Side-chain changes in a minibinder for a Bacillaceae NlpC/P60 domain

The binder covers a surface of an NlpC/P60 domain-containing protein from Bacillaceae that is made mostly of loops, with a short helix at one side. Tyrosines and tryptophans lie across this surface, interspersed with charged residues and exposed backbone. The binder, 88 residues long, meets it chiefly with several strands and its last helix.

Target sequence: MNELISTAKSQQGTRYVWGGSTPKGFDCSGFIQYTHNKAGKDIPRLSSAGYYNRAQYVNNPEVGDLVFFENTYKSGISHMGIYLGGGDFIHAGSDGVEISNVSNPYWSKHFDGYKRFY

Starting binder sequence: MSEEFKAAARKVMKEKGIKPADEPEVFVDSNGRKYLLTAPDFEITDDDGDELIIVYIAAEDEDGEYEGPPILAKSAEEVERVVSRMLQ

The predicted pose of the binder on its target:
């Protein structure tokens, strides 16, 4: 858990790159793959919807859980990040890897739920 | 208002050599990757009372699924800056 979060935070500011899954640039799901693989989880490269289908909902999220958003540029699951507690999540945003909050009006409008890999 | 912000994004895409396709708001780069430029019909007011305009640039992956983050901006200049960085 600490390795996942420290890796994620070490990438703050890394720019968004469509299809990216390395420190040269990430998209939202590539950031998830990179951070989890560095933490020893060795997960395949999937879209945000793909990771959504492999995780199960949790009611009481813990630091390191996944956060999912829906109905952004398309209907259905369309964005994701890693939960940091207090509503904060770290994700590959348009202006780089950044920390946002689920209570922000935009993210609240699109919030789906918290999920955890098995 | 979203048309002004989408125009700002289109300007940067064209400067980066990403050309319009036949479909409206679809663009293609030199490698054949397609991008879709959209904006929702609604606006968001942030906690400080500032209006945020939402623009999306989604790109088709190998599986034909688009992905793209929201660009949350207060000005067309901010859209240009963010899109320029995404397209470095």

All structures and outcomes are computed, not measured, and each shift in binding reflects how a structure prediction model scores that variant's interface. Every change is made in the binder, and each design is built from and compared with the working design, the best one up to that point.

Design 1. Y56T, in the fourth strand, lowers predicted affinity. The binder's Tyr56 lies against target Thr72, Tyr73 and Tyr106 and forms a hydrogen bond with Tyr106, linking a target loop to the short helix. Threonine reaches only Tyr73, and binder Glu67 also loses touch with that ring. Although threonine has a hydroxyl, it is probably too short to span the gap. The change is discarded.

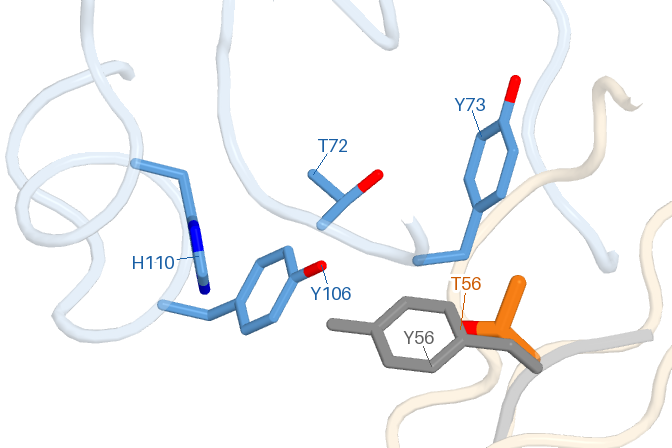
Y56T near target Thr72, Tyr73 and Tyr106, with the old side chain in gray, the new one in orange and target residues in blue. Each close-up shows one of several predicted models, with close polar atoms joined by dashes; the text goes by what most predictions agree on, which may be fewer bonds.

Design 2. D47M, in a loop, leaves predicted affinity essentially unchanged. Binder Asp47 only grazes target Pro105, whereas the longer, nonpolar methionine rests against both Asn104 and Pro105. Extra contact at this edge of the site seems to be worth little, and aspartate stays.

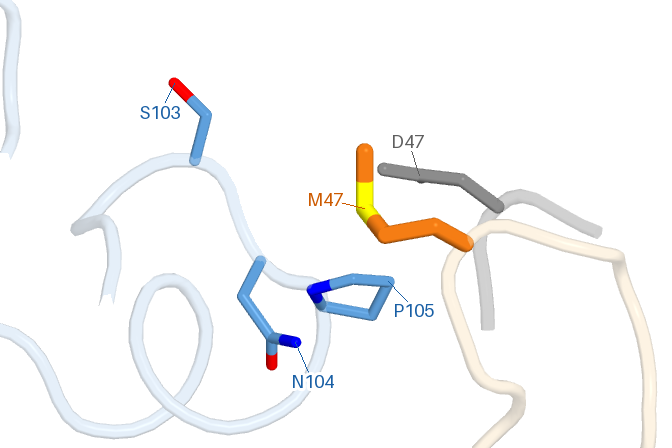
D47M beside target Ser103, Asn104 and Pro105.

Design 3. With M86F, in the second helix, the binder is predicted to bind far more weakly. Its Met86 sits among target Tyr16, Trp18 and Ser94, with a backbone hydrogen bond to Arg15. Phenylalanine touches the same three residues, but that bond is gone. So are the backbone bond from binder Ile57 to target Trp18, the salt bridge from binder Arg81 to target Asp95, and the contact of binder Val82 with target Ser94. A rigid ring probably cannot settle where the flexible methionine does, and so disturbs the seating of the helix. Met86 is retained.

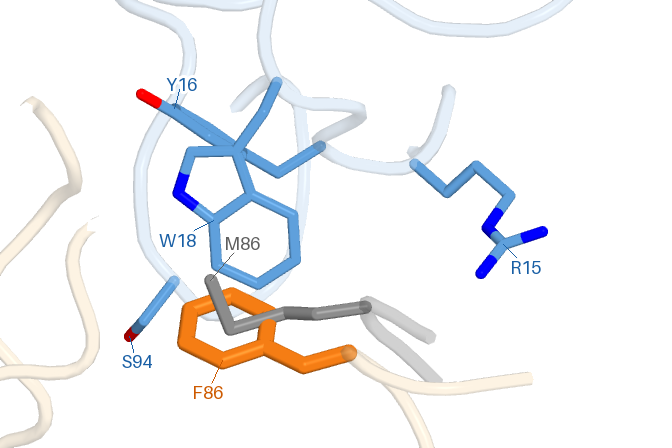
M86F among target Arg15, Tyr16, Trp18 and Ser94.

Design 4. I54M/Y66R/P70A is far inferior by the score. In the fourth strand, Met54 still meets target Tyr106, as isoleucine does. In the fifth, Arg66 preserves the backbone hydrogen bond to target Tyr73. Ala70 keeps proline's backbone bond to target Ser94 and its contact with Tyr106, but no longer reaches Trp107. Elsewhere, binder Glu67 parts from target Tyr73, and binder Arg85 and Gln88 each give up an interaction with target Arg15. Losing a proline ring that fits against two aromatic side chains is a plausible cost, but the effects of the three changes cannot be separated. None is kept.

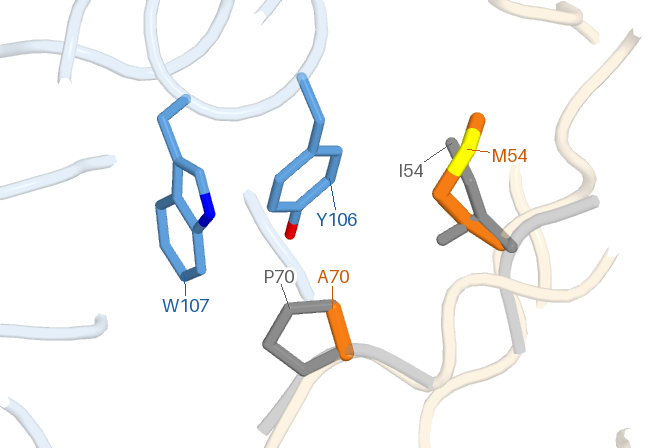
P70A and I54M next to target Tyr106 and Trp107.

Design 5. Predicted affinity is lower with Y56S. Serine only brushes target Tyr73 and gives up the tyrosine's interactions with Thr72 and Tyr106. A new salt bridge between binder Glu65 and target Lys74 does not make up the difference. As with threonine, a small hydroxyl side chain appears to leave this space underfilled, so tyrosine stays.

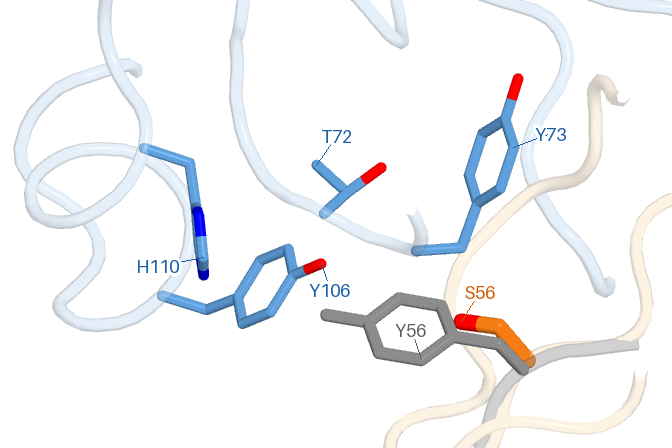
Y56S with target Thr72, Tyr73, Tyr106 and His110.

Design 6. Y56Q gives much lower predicted affinity. Glutamine lies against target Tyr73 and forms a hydrogen bond with its backbone, and binder Glu65 again pairs with target Lys74. The links to target Thr72 and Tyr106 are missing, however, suggesting that new polar bonds are a poor exchange for the ring. The contacts do not explain why glutamine fares worse than serine. It is not adopted.

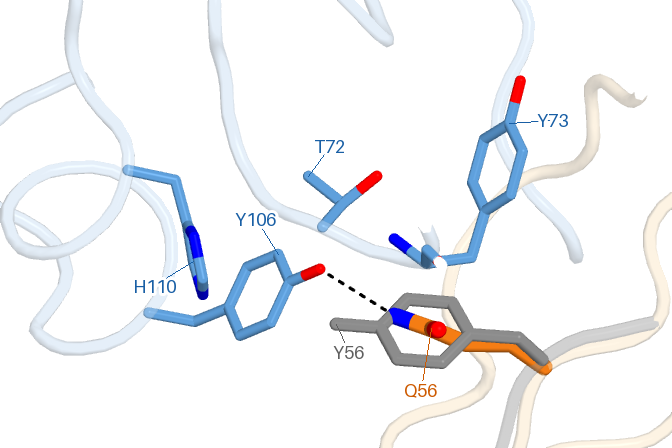
Y56Q with target Thr72, Tyr73, Tyr106 and His110.

Design 7. F42Y, in a loop, is predicted to bind more tightly. Binder Phe42 leans on Lys109 in the target's short helix. Tyrosine preserves that contact, also touches His110 and forms a hydrogen bond with it. The two side chains differ by a single hydroxyl, so the gain most likely comes from offering the histidine a polar partner without sacrificing the ring. This becomes the working design.

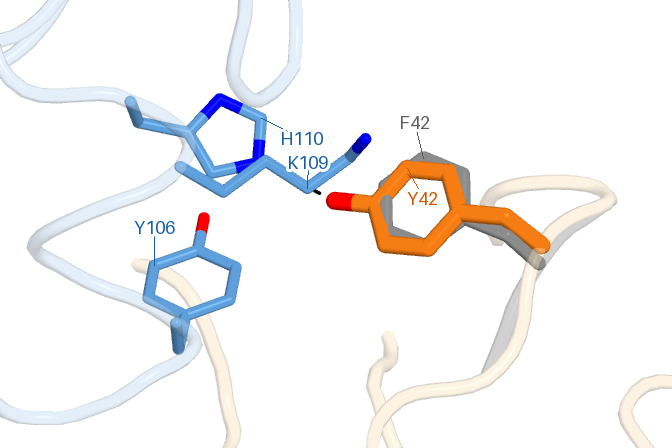
F42Y beside target Tyr106, Lys109 and His110.

Design 8. T45I, in the third strand, is level with the working design by the score. Threonine and isoleucine both make only glancing contact with target Pro105, so the more hydrophobic side chain has little to bury against the target. The working design keeps Thr45.

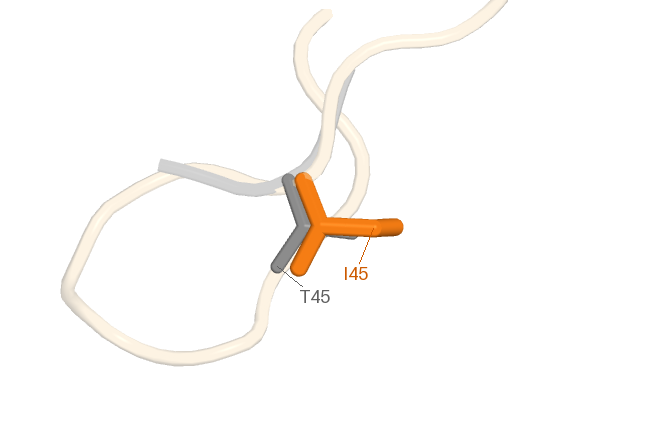
T45I, with no target residue close enough to be drawn.

Design 9. E67S, in the fifth strand, makes no appreciable difference to predicted affinity. Binder Glu67 lies near target Asp27, and serine removes this pairing of like charges while keeping the backbone hydrogen bond to target Trp18 and the contact with Tyr73. Contacts of binder Ile44 with target Lys109 and of binder Asp47 with target Pro105 drop away. Either the repulsion is mild or these losses offset its relief. Glu67 remains.

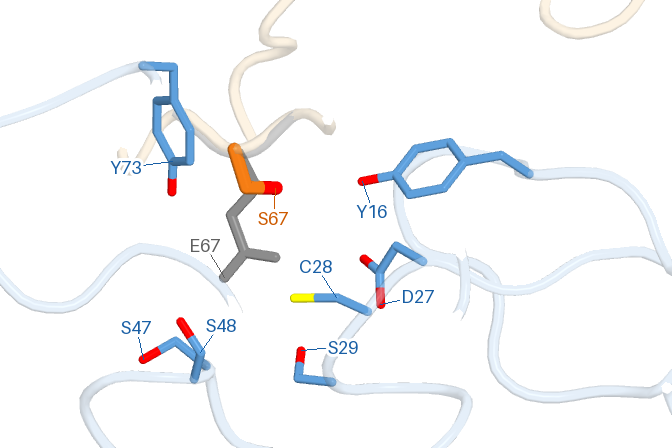
E67S near target Tyr16, Asp27 and Tyr73.

Design 10. P69V, also in the fifth strand, is superior by the score. Valine rests against the same target residues as proline: Tyr16, Gly93 and Ser94. The differences lie around it. Binder Glu67 and the backbone of binder Gly68 gain hydrogen bonds to target Tyr73, while binder Arg33 and Ile57 lose theirs to Trp18. Valine suits a strand and lacks proline's backbone constraint, which may let this segment settle better, although the exchange of bonds alone does not account for the gain. Val69 joins Tyr42 in the working design.

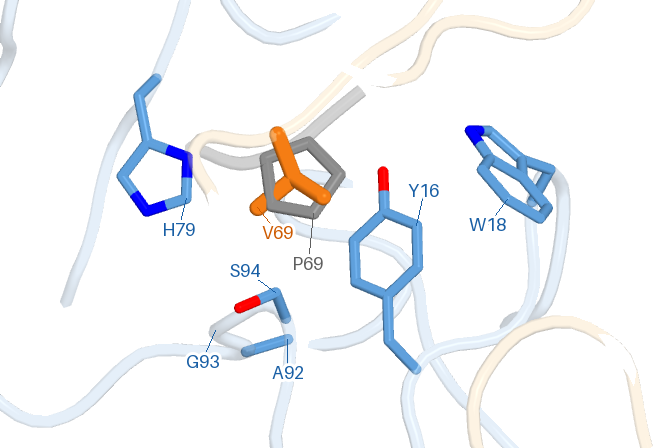
P69V among target Tyr16, Trp18, Gly93 and Ser94.

Design 11. The triple change Y42V/I57G/R81K is predicted to bind more weakly. Val42 has no consistent contact with the target, giving up Lys109 and His110. Gly57, in the fourth strand, hardly reaches target Trp18, which isoleucine lies against. Lys81, in the second helix, fails to reproduce arginine's salt bridge to target Asp95. The binder also moves on the surface: its Ile44 and Ile54 leave the target's short helix, while its Arg33 and Asp61 find target Gly19 and Leu46, respectively. Three separate footholds are weakened at once, so no single change can be blamed. All are discarded.

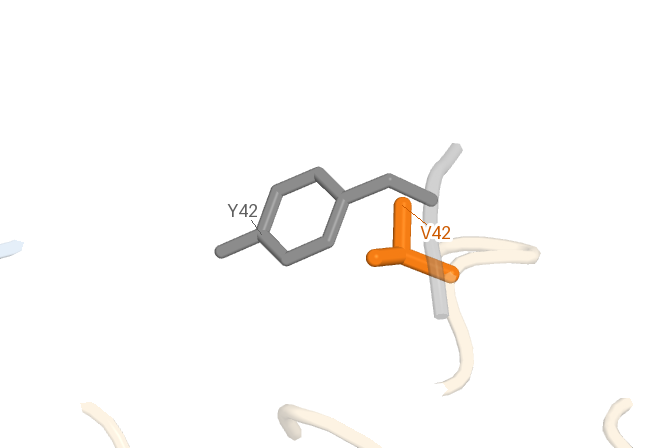
Y42V, with the old binder laid onto the new pose and no target residue close enough to be drawn.

Design 12. Y56M is inferior by the score. Methionine is long enough to touch target Thr72 and Tyr73, but it loses both the contact and the hydrogen bond with Tyr106. The backbone bond from binder Gly68 to target Tyr73 also disappears. A flexible hydrophobic chain seems to do only part of tyrosine's job, and the working design stands.

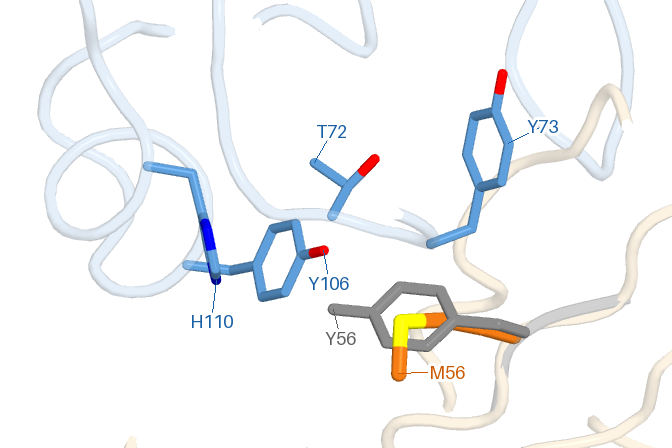
Y56M with target Thr72, Tyr73, Tyr106 and His110.

Design 13. Predicted affinity holds about steady with E60L, in the fourth strand. Neither glutamate nor leucine engages the target consistently, which probably explains why removing the charge matters so little. The backbone hydrogen bond between binder Ile57 and target Trp18 returns without evident benefit. The change is not carried forward.

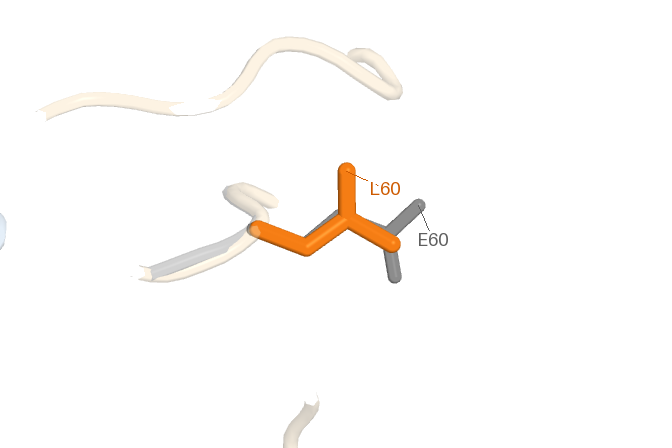
E60L, with no target residue close enough to be drawn.

Design 14. A58R, in the same strand, lowers predicted affinity. Binder Ala58 sits against target Tyr73. Arginine keeps that contact and adds a hydrogen bond to the tyrosine's backbone. Binder Ile57 regains its backbone bond to target Trp18, but binder Gly68 loses its own to Tyr73. The long, positive side chain may crowd this loop or sit poorly near target Lys74, though the contacts establish neither. Alanine is retained.

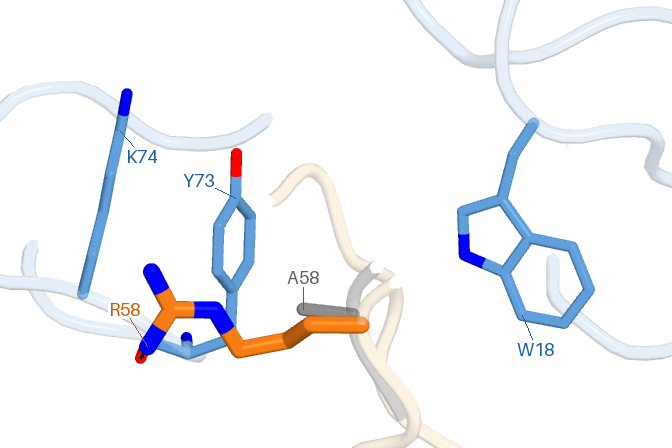
A58R near target Trp18, Tyr73 and Lys74.

Design 15. Y56Q, now made alongside Tyr42 and Val69, is predicted to bind more weakly than the working design. Here glutamine touches target Thr72 and Tyr73 and even preserves the hydrogen bond to Tyr106, yet it lacks the ring's close fit against that residue. Binder Tyr66 gains a contact with target Tyr73 and a backbone bond to Lys74, while binder Glu67 loses its bond to Tyr73 and binder Leu72 leaves target Trp107. Taken with the other replacements at position 56, this suggests that the hydrogen bond is insufficient without the broad aromatic surface. Tyr56 stays.

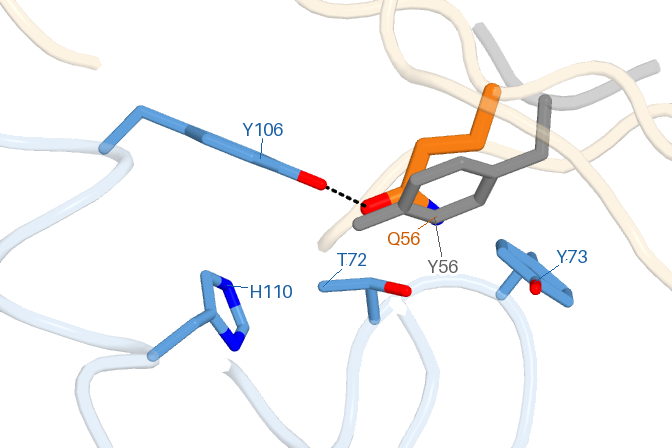
Y56Q in the binder carrying Tyr42 and Val69, with target Thr72, Tyr73, Tyr106 and His110.

Design 16. Y35F/T45I/I57L has higher predicted affinity. Phe35, in the second strand, lies against target Trp18 as tyrosine does, and Ile45 still only skims target Pro105. Leu57 keeps isoleucine's contact with Trp18 and restores the backbone hydrogen bond to it. Binder Glu67 now touches target Asp27, while the bond from binder Gly68 to target Tyr73 and the contact of binder Leu72 with target Trp107 are lost. T45I alone is neutral in design 8, so a better nonpolar fit around Trp18 is a reasonable guess, but no change is isolated as the cause. The restored bond is unlikely to be the whole explanation, since it also appears in designs 13 and 14. All three changes enter the working design.

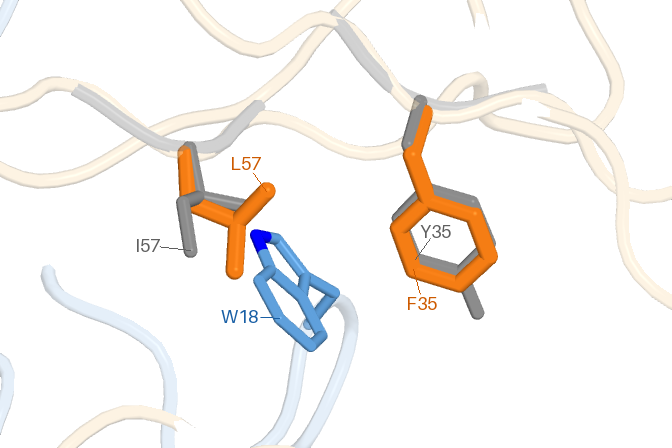
I57L and Y35F beside target Trp18.

Design 17. I44V, in the third strand, leaves predicted affinity about where it is. Valine is one carbon smaller than isoleucine but still rests against target Pro105 and Tyr106, so either branched side chain appears adequate. Ile44 is kept.

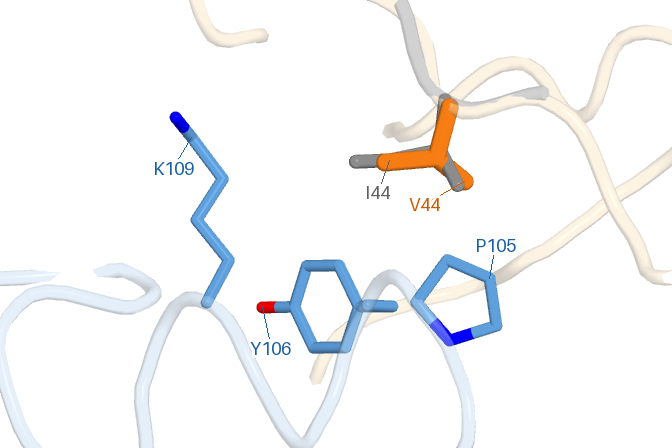
I44V next to target Pro105, Tyr106 and Lys109.

The best design overall is design 16, which carries Y35F/F42Y/T45I/I57L/P69V. It is far superior to the starting binder by the score, and its interface is predicted with confidence.

Final binder sequence: MSEEFKAAARKVMKEKGIKPADEPEVFVDSNGRKFLLTAPDYEIIDDDGDELIIVYLAAEDEDGEYEGVPILAKSAEEVERVVSRMLQ

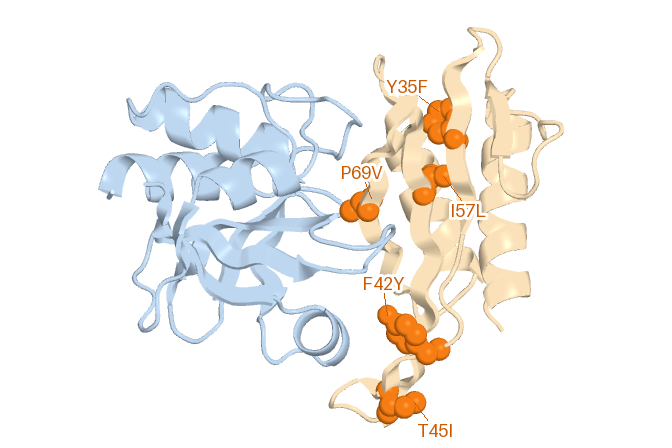
The whole final complex, with the target in pale blue, the binder in pale orange and the side chains that differ from the start as orange spheres.

The predictions favor a binder that fits closely around this target's aromatic residues. The clearest preference is for tyrosine at binder position 56, between target Thr72, Tyr73 and Tyr106, where every replacement tried lowers predicted affinity. Along the target's short helix, they favor tyrosine at binder position 42, to bond with His110, and accept isoleucine or valine at 44. Binder Ile54, Pro70 and Leu72 complete the cover of target Tyr106, although none is tested alone.

Around target Trp18, the best model places the binder's nonpolar Phe35, Leu57, Ala59, Met86 and Leu87. Flexible methionine is strongly preferred to phenylalanine at 86, and valine is preferred to proline at 69, against target Tyr16, Gly93 and Ser94. Backbone hydrogen bonds and salt bridges from binder Arg81 and Arg85 to target Asp95 supply much of the polar contact.

The predictions argue against removing the ring at binder position 56, adding one at 86, putting arginine in place of the small Ala58, or trimming several contacting side chains together. Single hydrophobic changes at the peripheral positions 45, 47 and 60 bring no clear predicted gain, nor does removing the charge at 67.